Engineer: The target is a CULT domain-containing protein from Thermodesulfobacteriota.

Target sequence: MYAFRNGGRQGDETTPSVRQKIEKKAGEDEALFCKSCSNRITHRDQTISVSGSHTHTFFNPDGIVFELGCFRNAPGCLPAGEVTSEFTWFSGHVWCFALCRVCGVHLGWHYEMGESVFLGLILARLRE

Starting minibinder: MSKKEKLEELFEELSMTPGGPEIIEAIVRKYIDDEEEAEKIAKILIELSEKNKEIVEKEGLSPEESMKLSQKLMMEARKKILKEN

Computed backbone of the complex, before any changes:
Amino acid sequence: MYAFRNGGRQGDETTPSVRQKIEKKAGEDEALFCKSCSNRITHRDQTISVSGSHTHTFFNPDGIVFELGCFRNAPGCLPAGEVTSEFTWFSGHVWCFALCRVCGVHLGWHYEMGESVFLGLILARLRE
Amino acid sequence: MSKKEKLEELFEELSMTPGGPEIIEAIVRKYIDDEEEAEKIAKILIELSEKNKEIVEKEGLSPEESMKLSQKLMMEARKKILKEN
Repeated sequence: MYAFRNGGRQGDETTPSVRQKIEKKAGEDEALFCKSCSNRITHRDQTISVSGSHTHTFFNPDGIVFELGCFRNAPGCLPAGEVTSEFTWFSGHVWCFALCRVCGVHLGWHYEMGESVFLGLILARLRE
Repeated sequence: MSKKEKLEELFEELSMTPGGPEIIEAIVRKYIDDEEEAEKIAKILIELSEKNKEIVEKEGLSPEESMKLSQKLMMEARKKILKEN
């Protein structure tokens, strides 16, 4: 003989938390592309802060201005050249070049300090 | 390699190297063997880098526009150096 729970519901209606909805909207895909060849380089969700800022503006030795954005990963880049600490803009980090994987244009630098890695990408050479 | 070719390689290295004008002499000496000539070229490049920085900063441009202006100023300086050597 079965016992019924007639008219009773054991489940409840749950609304996704506000945190979950915010996380979904913040995770919407906004890729960044190589301005020269349109290769997909990275994504805005890879944005990080280094030394207290996501962006850093430098003059290189030649007097050229670079505004770098810092990213955790950039799969569209290819590391190039030897790794060195020489002349680094980010104290304690070694670096090598970061080139577009498809067209080879210089997009910025790979940086590493211990297990910490990031890319400083020249924002003027990227597009939405 | 010819002096022109050495200067072209020097300029290529400078354009991709991080750091500031303080490193210019070290890079110049990789390409220019004569000590007096290396010091002369390094001084010229340091002065141009500092002048370009002042010009760009006074213009109050966006970062992208600042990069374009600084590249233009550097290319003009390179042309003059190559013509004189």

Analyst: Every structure and outcome here is a computed prediction, not a laboratory measurement.

Engineer: In the first trial, would Pro18Gly, Ile23Ala and Ser49Ala tighten or loosen the binder's grip?

Analyst: Loosen it greatly, the prediction says. At the start, the binder's loop residue Pro18 nestles against target Trp89, Trp95 and Trp109, its Ile23 touches target Pro61 and Phe87, and its Ser49 hydrogen-bonds to the backbone of that Pro61. The variant has no reliable placement. Glycine may sacrifice both packing and loop stiffness, but no mutation is isolated.

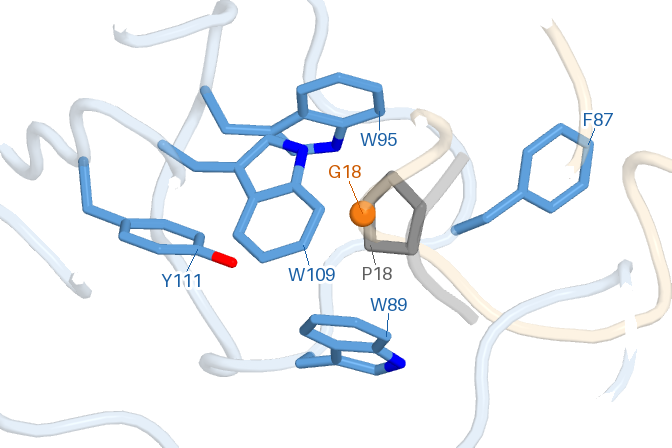
Pro18Gly, with the old side chain gray, the new residue orange, and target Phe87, Trp89, Trp95, Trp109 and Tyr111 blue. The close-ups each come from a single predicted structure, whose polar contacts are dashed; a bond that most other predictions lack is treated as absent in the text.

Engineer: Do Ser15Lys and Glu57Arg undermine what the starting design does well?

Analyst: Yes, predicted binding is weaker. Binder position 15, in helix 1, keeps its backbone hydrogen bond to target Asn60. In helix 3, Glu57 rests on target Phe59, which the arginine only grazes. That loss may matter, though contacts also shift elsewhere.

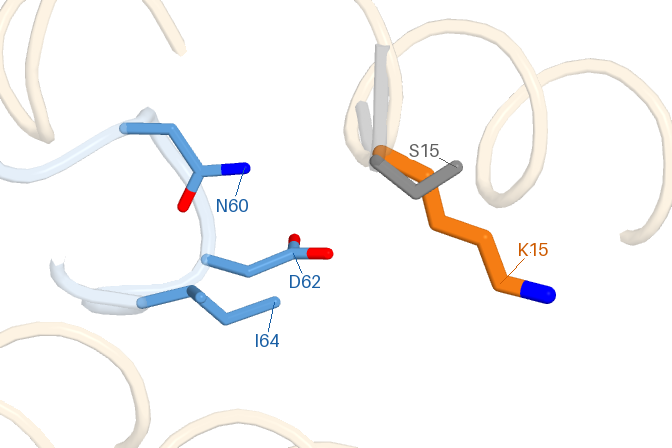
Ser15Lys beside target Asn60, Asp62 and Ile64.

Engineer: Where does a variant with Pro18Ile and Glu64Ala land relative to the start?

Analyst: Far below it, with no trustworthy modelled pose. It gives up the proline facing the target's tryptophans and the salt bridge from Glu64, in binder helix 4, to target Lys35. Either loss could contribute.

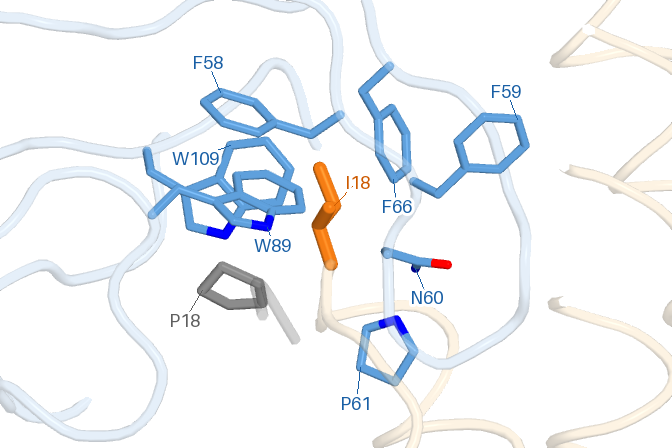
Pro18Ile overlaid on the earlier pose, with target residues including Phe59, Pro61, Trp89 and Trp109.

Engineer: How do Thr17Asn and Pro21Tyr alter recognition of the target?

Analyst: Predicted recognition worsens sharply. The binder's loop residue 17 goes from skimming target Asn60, Pro61 and Phe87 to leaning on Pro61, while its residue 21, in helix 2, hardly reaches that proline either way. These contacts don't explain the drop.

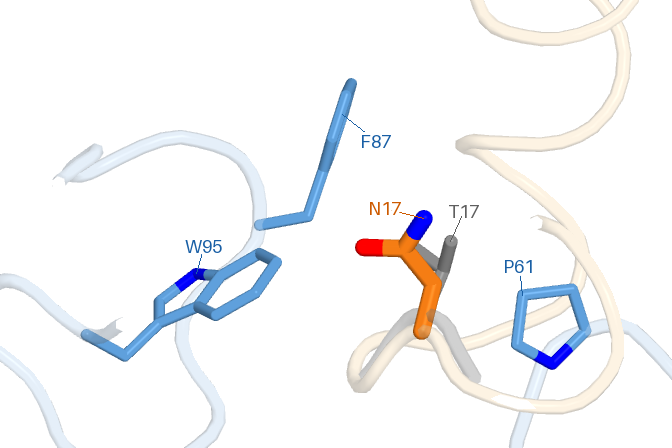
Thr17Asn near target Pro61, Phe87 and Trp95.

Engineer: True or false: with Ser15Tyr and Lys53Ile, the binder is expected to bind less well than the start.

Analyst: False; it is predicted to bind better, and both mutations enter the working design. Tyr15 keeps the backbone bond to target Asn60, and adds packing against target Ile64 and a hydrogen bond to target Arg125. Its ring and hydroxyl plausibly suit that mixed surface. Ile53 retains target Phe59 and adds Gly63. The pair prevails despite lost backbone bonds from binder Leu14 and Gly19.

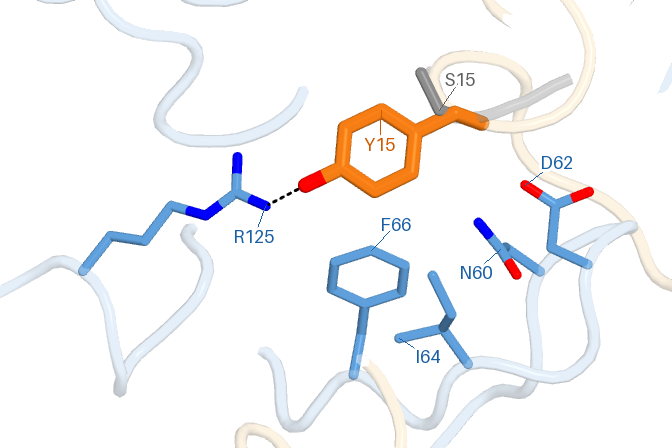
Ser15Tyr with target Asn60, Asp62, Ile64, Phe66 and Arg125.

Engineer: Would Leu14Asn and Val56Ile tighten or loosen the working design's hold?

Analyst: Loosen it severely, as modelled. Leu14, in binder helix 1, lies against target Pro61, and Val56, in helix 3, against target Phe59 and Val65. The variant cannot be placed confidently. A polar amide may suit the first patch poorly, or extra bulk may crowd the second.

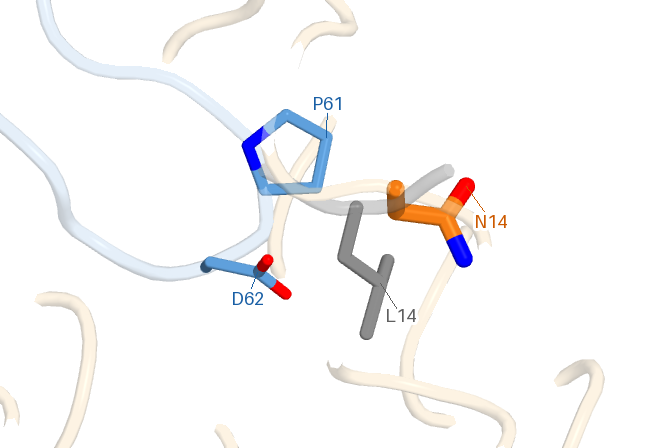
Leu14Asn beside target Pro61 and Asp62.

Engineer: Do Tyr15Trp and Ile24Val undermine the working design?

Analyst: Yes, they weaken predicted binding. Tryptophan spreads over target Ile64, Phe66 and Arg125 but lacks tyrosine's hydrogen bond to that arginine. Binder residue 24, in helix 2, still touches target Pro61. The hydroxyl may be worth more than a larger ring, though the valine could share the blame.

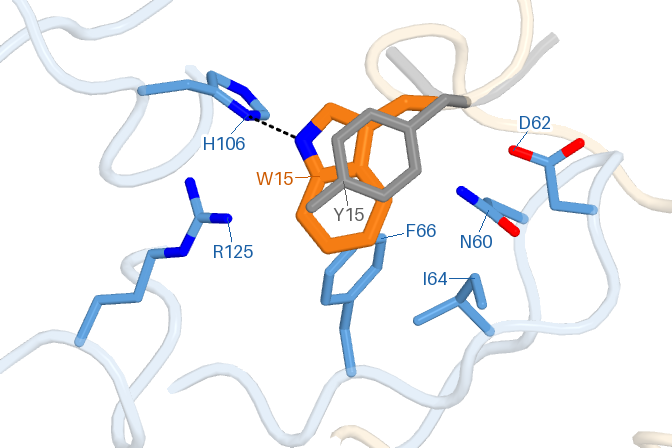
Tyr15Trp with target residues including Ile64, Phe66 and Arg125.

Engineer: Where do Ile27Tyr and Pro63Tyr leave the binder relative to the working design?

Analyst: About on par in the prediction, so neither is kept. Binder residue 27, in helix 2, meets target Phe87 either way. In helix 4, Tyr63 keeps target Val65 and also reaches Ala124. Other contacts come and go, and the larger rings bring no evident net benefit.

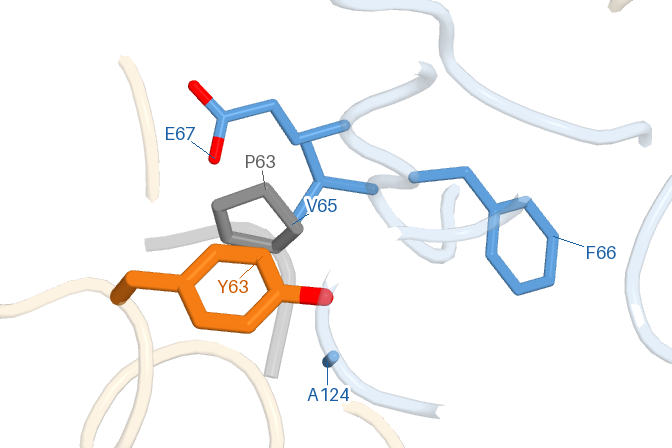
Pro63Tyr, with the old binder overlaid on the new pose, near target Val65, Phe66, Glu67 and Ala124.

Engineer: How do Leu69Asn and Met74Lys, both in helix 4, change recognition?

Analyst: Predicted recognition improves, and both join the working design. Where Met74 only brushes target Asp62, lysine lies against it and forms a salt bridge. Binder residue 69 has no lasting target contact before or after. The charge pairing is the likelier explanation, though it isn't tested alone.

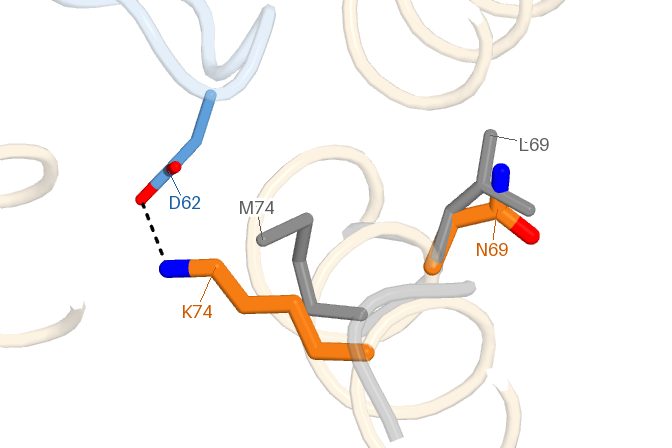
Met74Lys and Leu69Asn, shown with target Asp62.

Engineer: True or false: Met16Thr, Ser70Ala and Gln71Phe lower the expected affinity.

Analyst: True; predicted binding is far weaker, with no dependable pose. Met16, in binder helix 1, rests against target Phe97 and His106, and its backbone bonds to target Trp109. In helix 4, Ser70 touches target Ile64, while Gln71 has no steady partner. Threonine may be too small and polar for the aromatic patch, but the effects can't be separated.

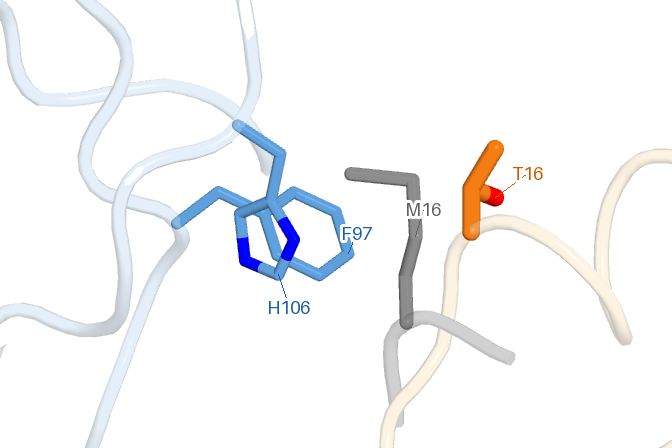
Met16Thr overlaid on the earlier pose, beside target Phe97 and His106.

Engineer: Would Pro18Phe and Ser62Glu tighten or loosen the grip?

Analyst: Loosen it a great deal, by prediction, leaving the placement uncertain. The binder's loop residue Ser62 only grazes target Val65, so suspicion falls more on losing Pro18. Phenylalanine is hydrophobic too, but may not fit the target's tryptophans as the compact proline does.

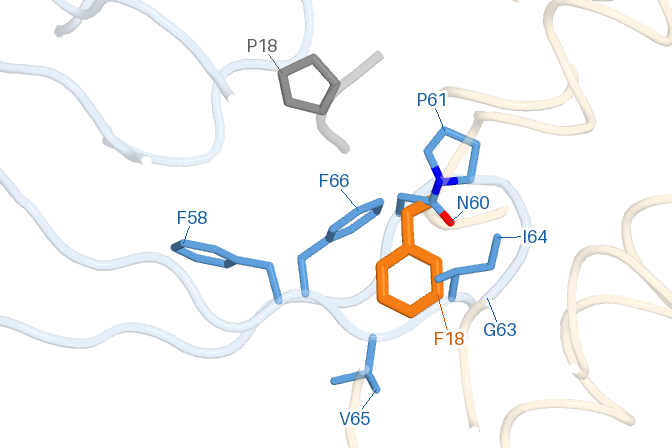
Pro18Phe overlaid on the earlier pose, with target residues including Asn60, Pro61 and Ile64.

Engineer: Do Pro18Gln and Asn52Phe undercut the working design's strengths?

Analyst: Yes, predicted binding falls steeply. Gln18 touches target Thr88, Trp89, Trp95 and Tyr111, hydrogen-bonding to Tyr111 and the Trp89 backbone, but loses Trp109. In binder helix 3, Phe52 still meets target Gly63, without asparagine's hydrogen bond to its backbone. The new bonds may not repay those losses and the cost of burying an amide.

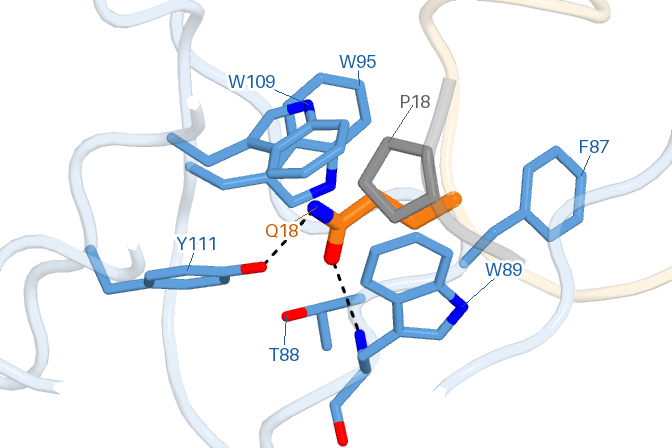
Pro18Gln among target Phe87, Thr88, Trp89, Trp95, Trp109 and Tyr111.

Engineer: Where does the variant with Tyr15Arg and Ser49Asn land?

Analyst: Far below the working design, with no convincing computed pose. Arginine replaces the tyrosine that engages target Ile64 and Arg125, and could repel the latter. Ser49, in binder helix 3, bonds to the target backbone at Pro61 and Gly63, where asparagine may be too large.

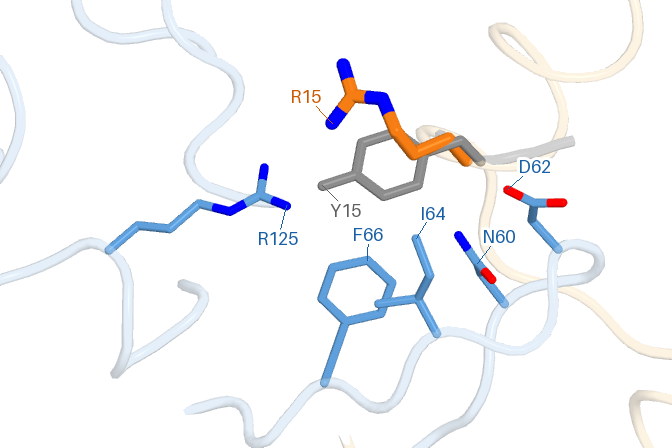
Tyr15Arg with target Asn60, Asp62, Ile64, Phe66 and Arg125.

Engineer: What do Ile23Ala, Met67Glu and Ser70Ala do to recognition?

Analyst: It improves in the prediction, and all three enter the working design. In binder helix 4, Glu67 keeps methionine's contact with target Ile64 and adds a salt bridge to target Arg125, while Ala70 touches that isoleucine as serine does. Ala23, in helix 2, keeps target Phe87 but releases Pro61, and binder Gly19 regains its backbone bond to target Trp89. The new charge pair plausibly helps, though no mutation is isolated. Both alanines also appear in much poorer variants, so a losing combination doesn't condemn every member.

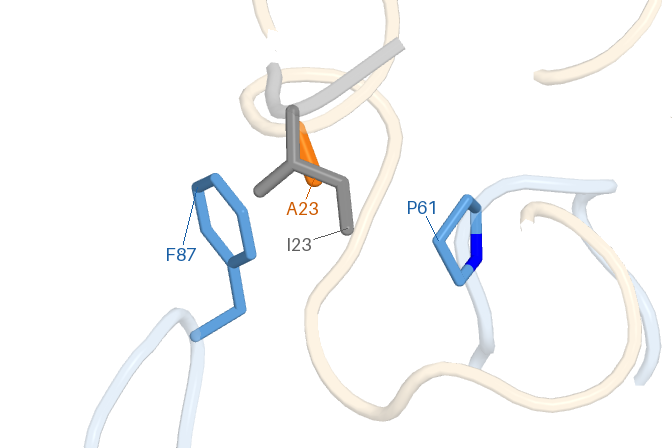
Ile23Ala beside target Pro61 and Phe87.

Engineer: True or false: with Met16Ile and Ile53Lys, expected binding falls short of the working design's.

Analyst: False; it is predicted to bind about as well, and neither is adopted. Ile16 preserves the packing against target Phe97 and His106 and the backbone bond to Trp109, suggesting that another sizeable hydrophobic residue can serve. Lys53 keeps target Phe59 but loses Gly63. Tolerating this reversal hints that Tyr15 matters more in the earlier gain.

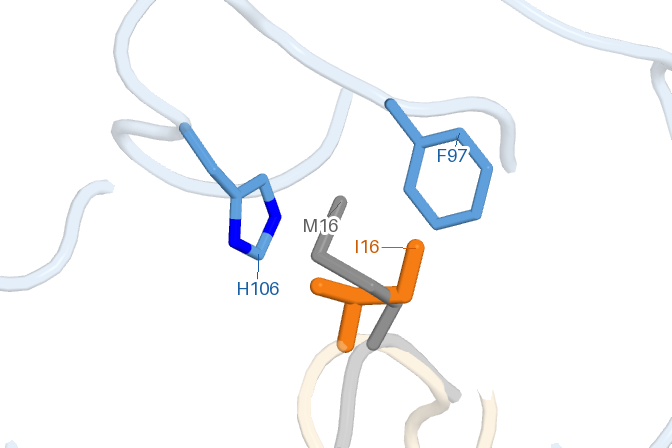
Met16Ile beside target Phe97 and His106.

Engineer: Would Leu14His, Pro18Leu and Val56Ile tighten or loosen the hold?

Analyst: Loosen it drastically, as computed, and no reliable pose emerges. The mutations replace the binder's Leu14 against target Pro61, its Pro18 against the tryptophans, and its Val56 against target Phe59 and Val65. Each position also figures in another large drop, so the cause stays unresolved.

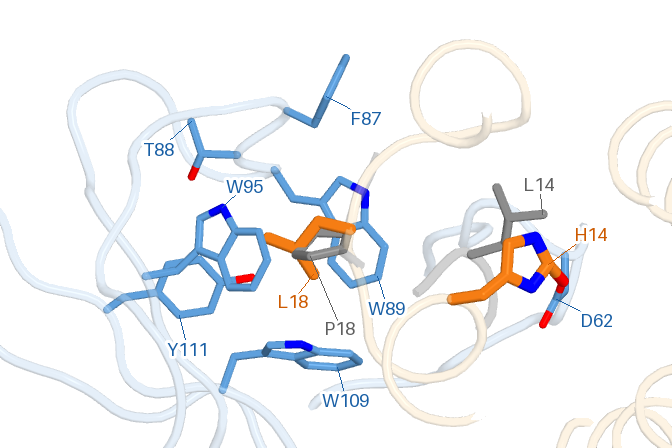
Pro18Leu and Leu14His, with target residues including Asp62, Trp89, Trp95 and Trp109.

Engineer: Which design is best overall?

Analyst: The one carrying Ser15Tyr, Ile23Ala, Lys53Ile, Met67Glu, Leu69Asn, Ser70Ala and Met74Lys. It is predicted to be far better than the start, with a confidently modelled interface.

Final sequence: MSKKEKLEELFEELYMTPGGPEAIEAIVRKYIDDEEEAEKIAKILIELSEKNIEIVEKEGLSPEESEKNAQKLKMEARKKILKEN

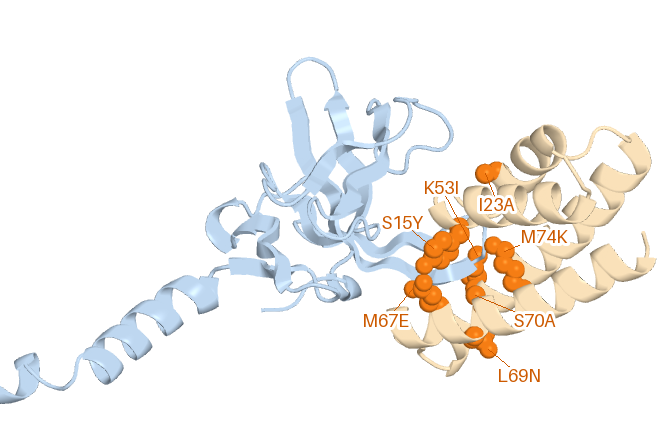
The final complex, with the target pale blue, the binder pale orange and side chains that differ from the start as orange spheres.

Engineer: What does this target want from a binder?

Analyst: The predictions favor a loop with Pro18 against target Trp89, Trp95 and Trp109, and Gly19 bonding through its backbone to target Phe87 and Trp89. Just before it, they favor methionine or isoleucine at binder position 16, facing target Phe97 and His106, and tyrosine at 15, spanning target Ile64 and Arg125.

Along the helices, they favor small polar residues, Ser49, Asn52 and Ser66, that bond to the target's backbone, and hydrophobic ones, such as Leu14 and Val56, that cover target Pro61, Phe59 and Val65. Complementary charges complete the interface, with binder Glu64, Glu67 and Lys74 pairing with target Lys35, Arg125 and Asp62 respectively.

Above all, they argue against replacing Pro18, since every variant lacking it fares far worse. They also discourage a positive charge at binder position 15, and polar residues at 14 or 16. Because the mutations always come in groups, each of these preferences remains an inference.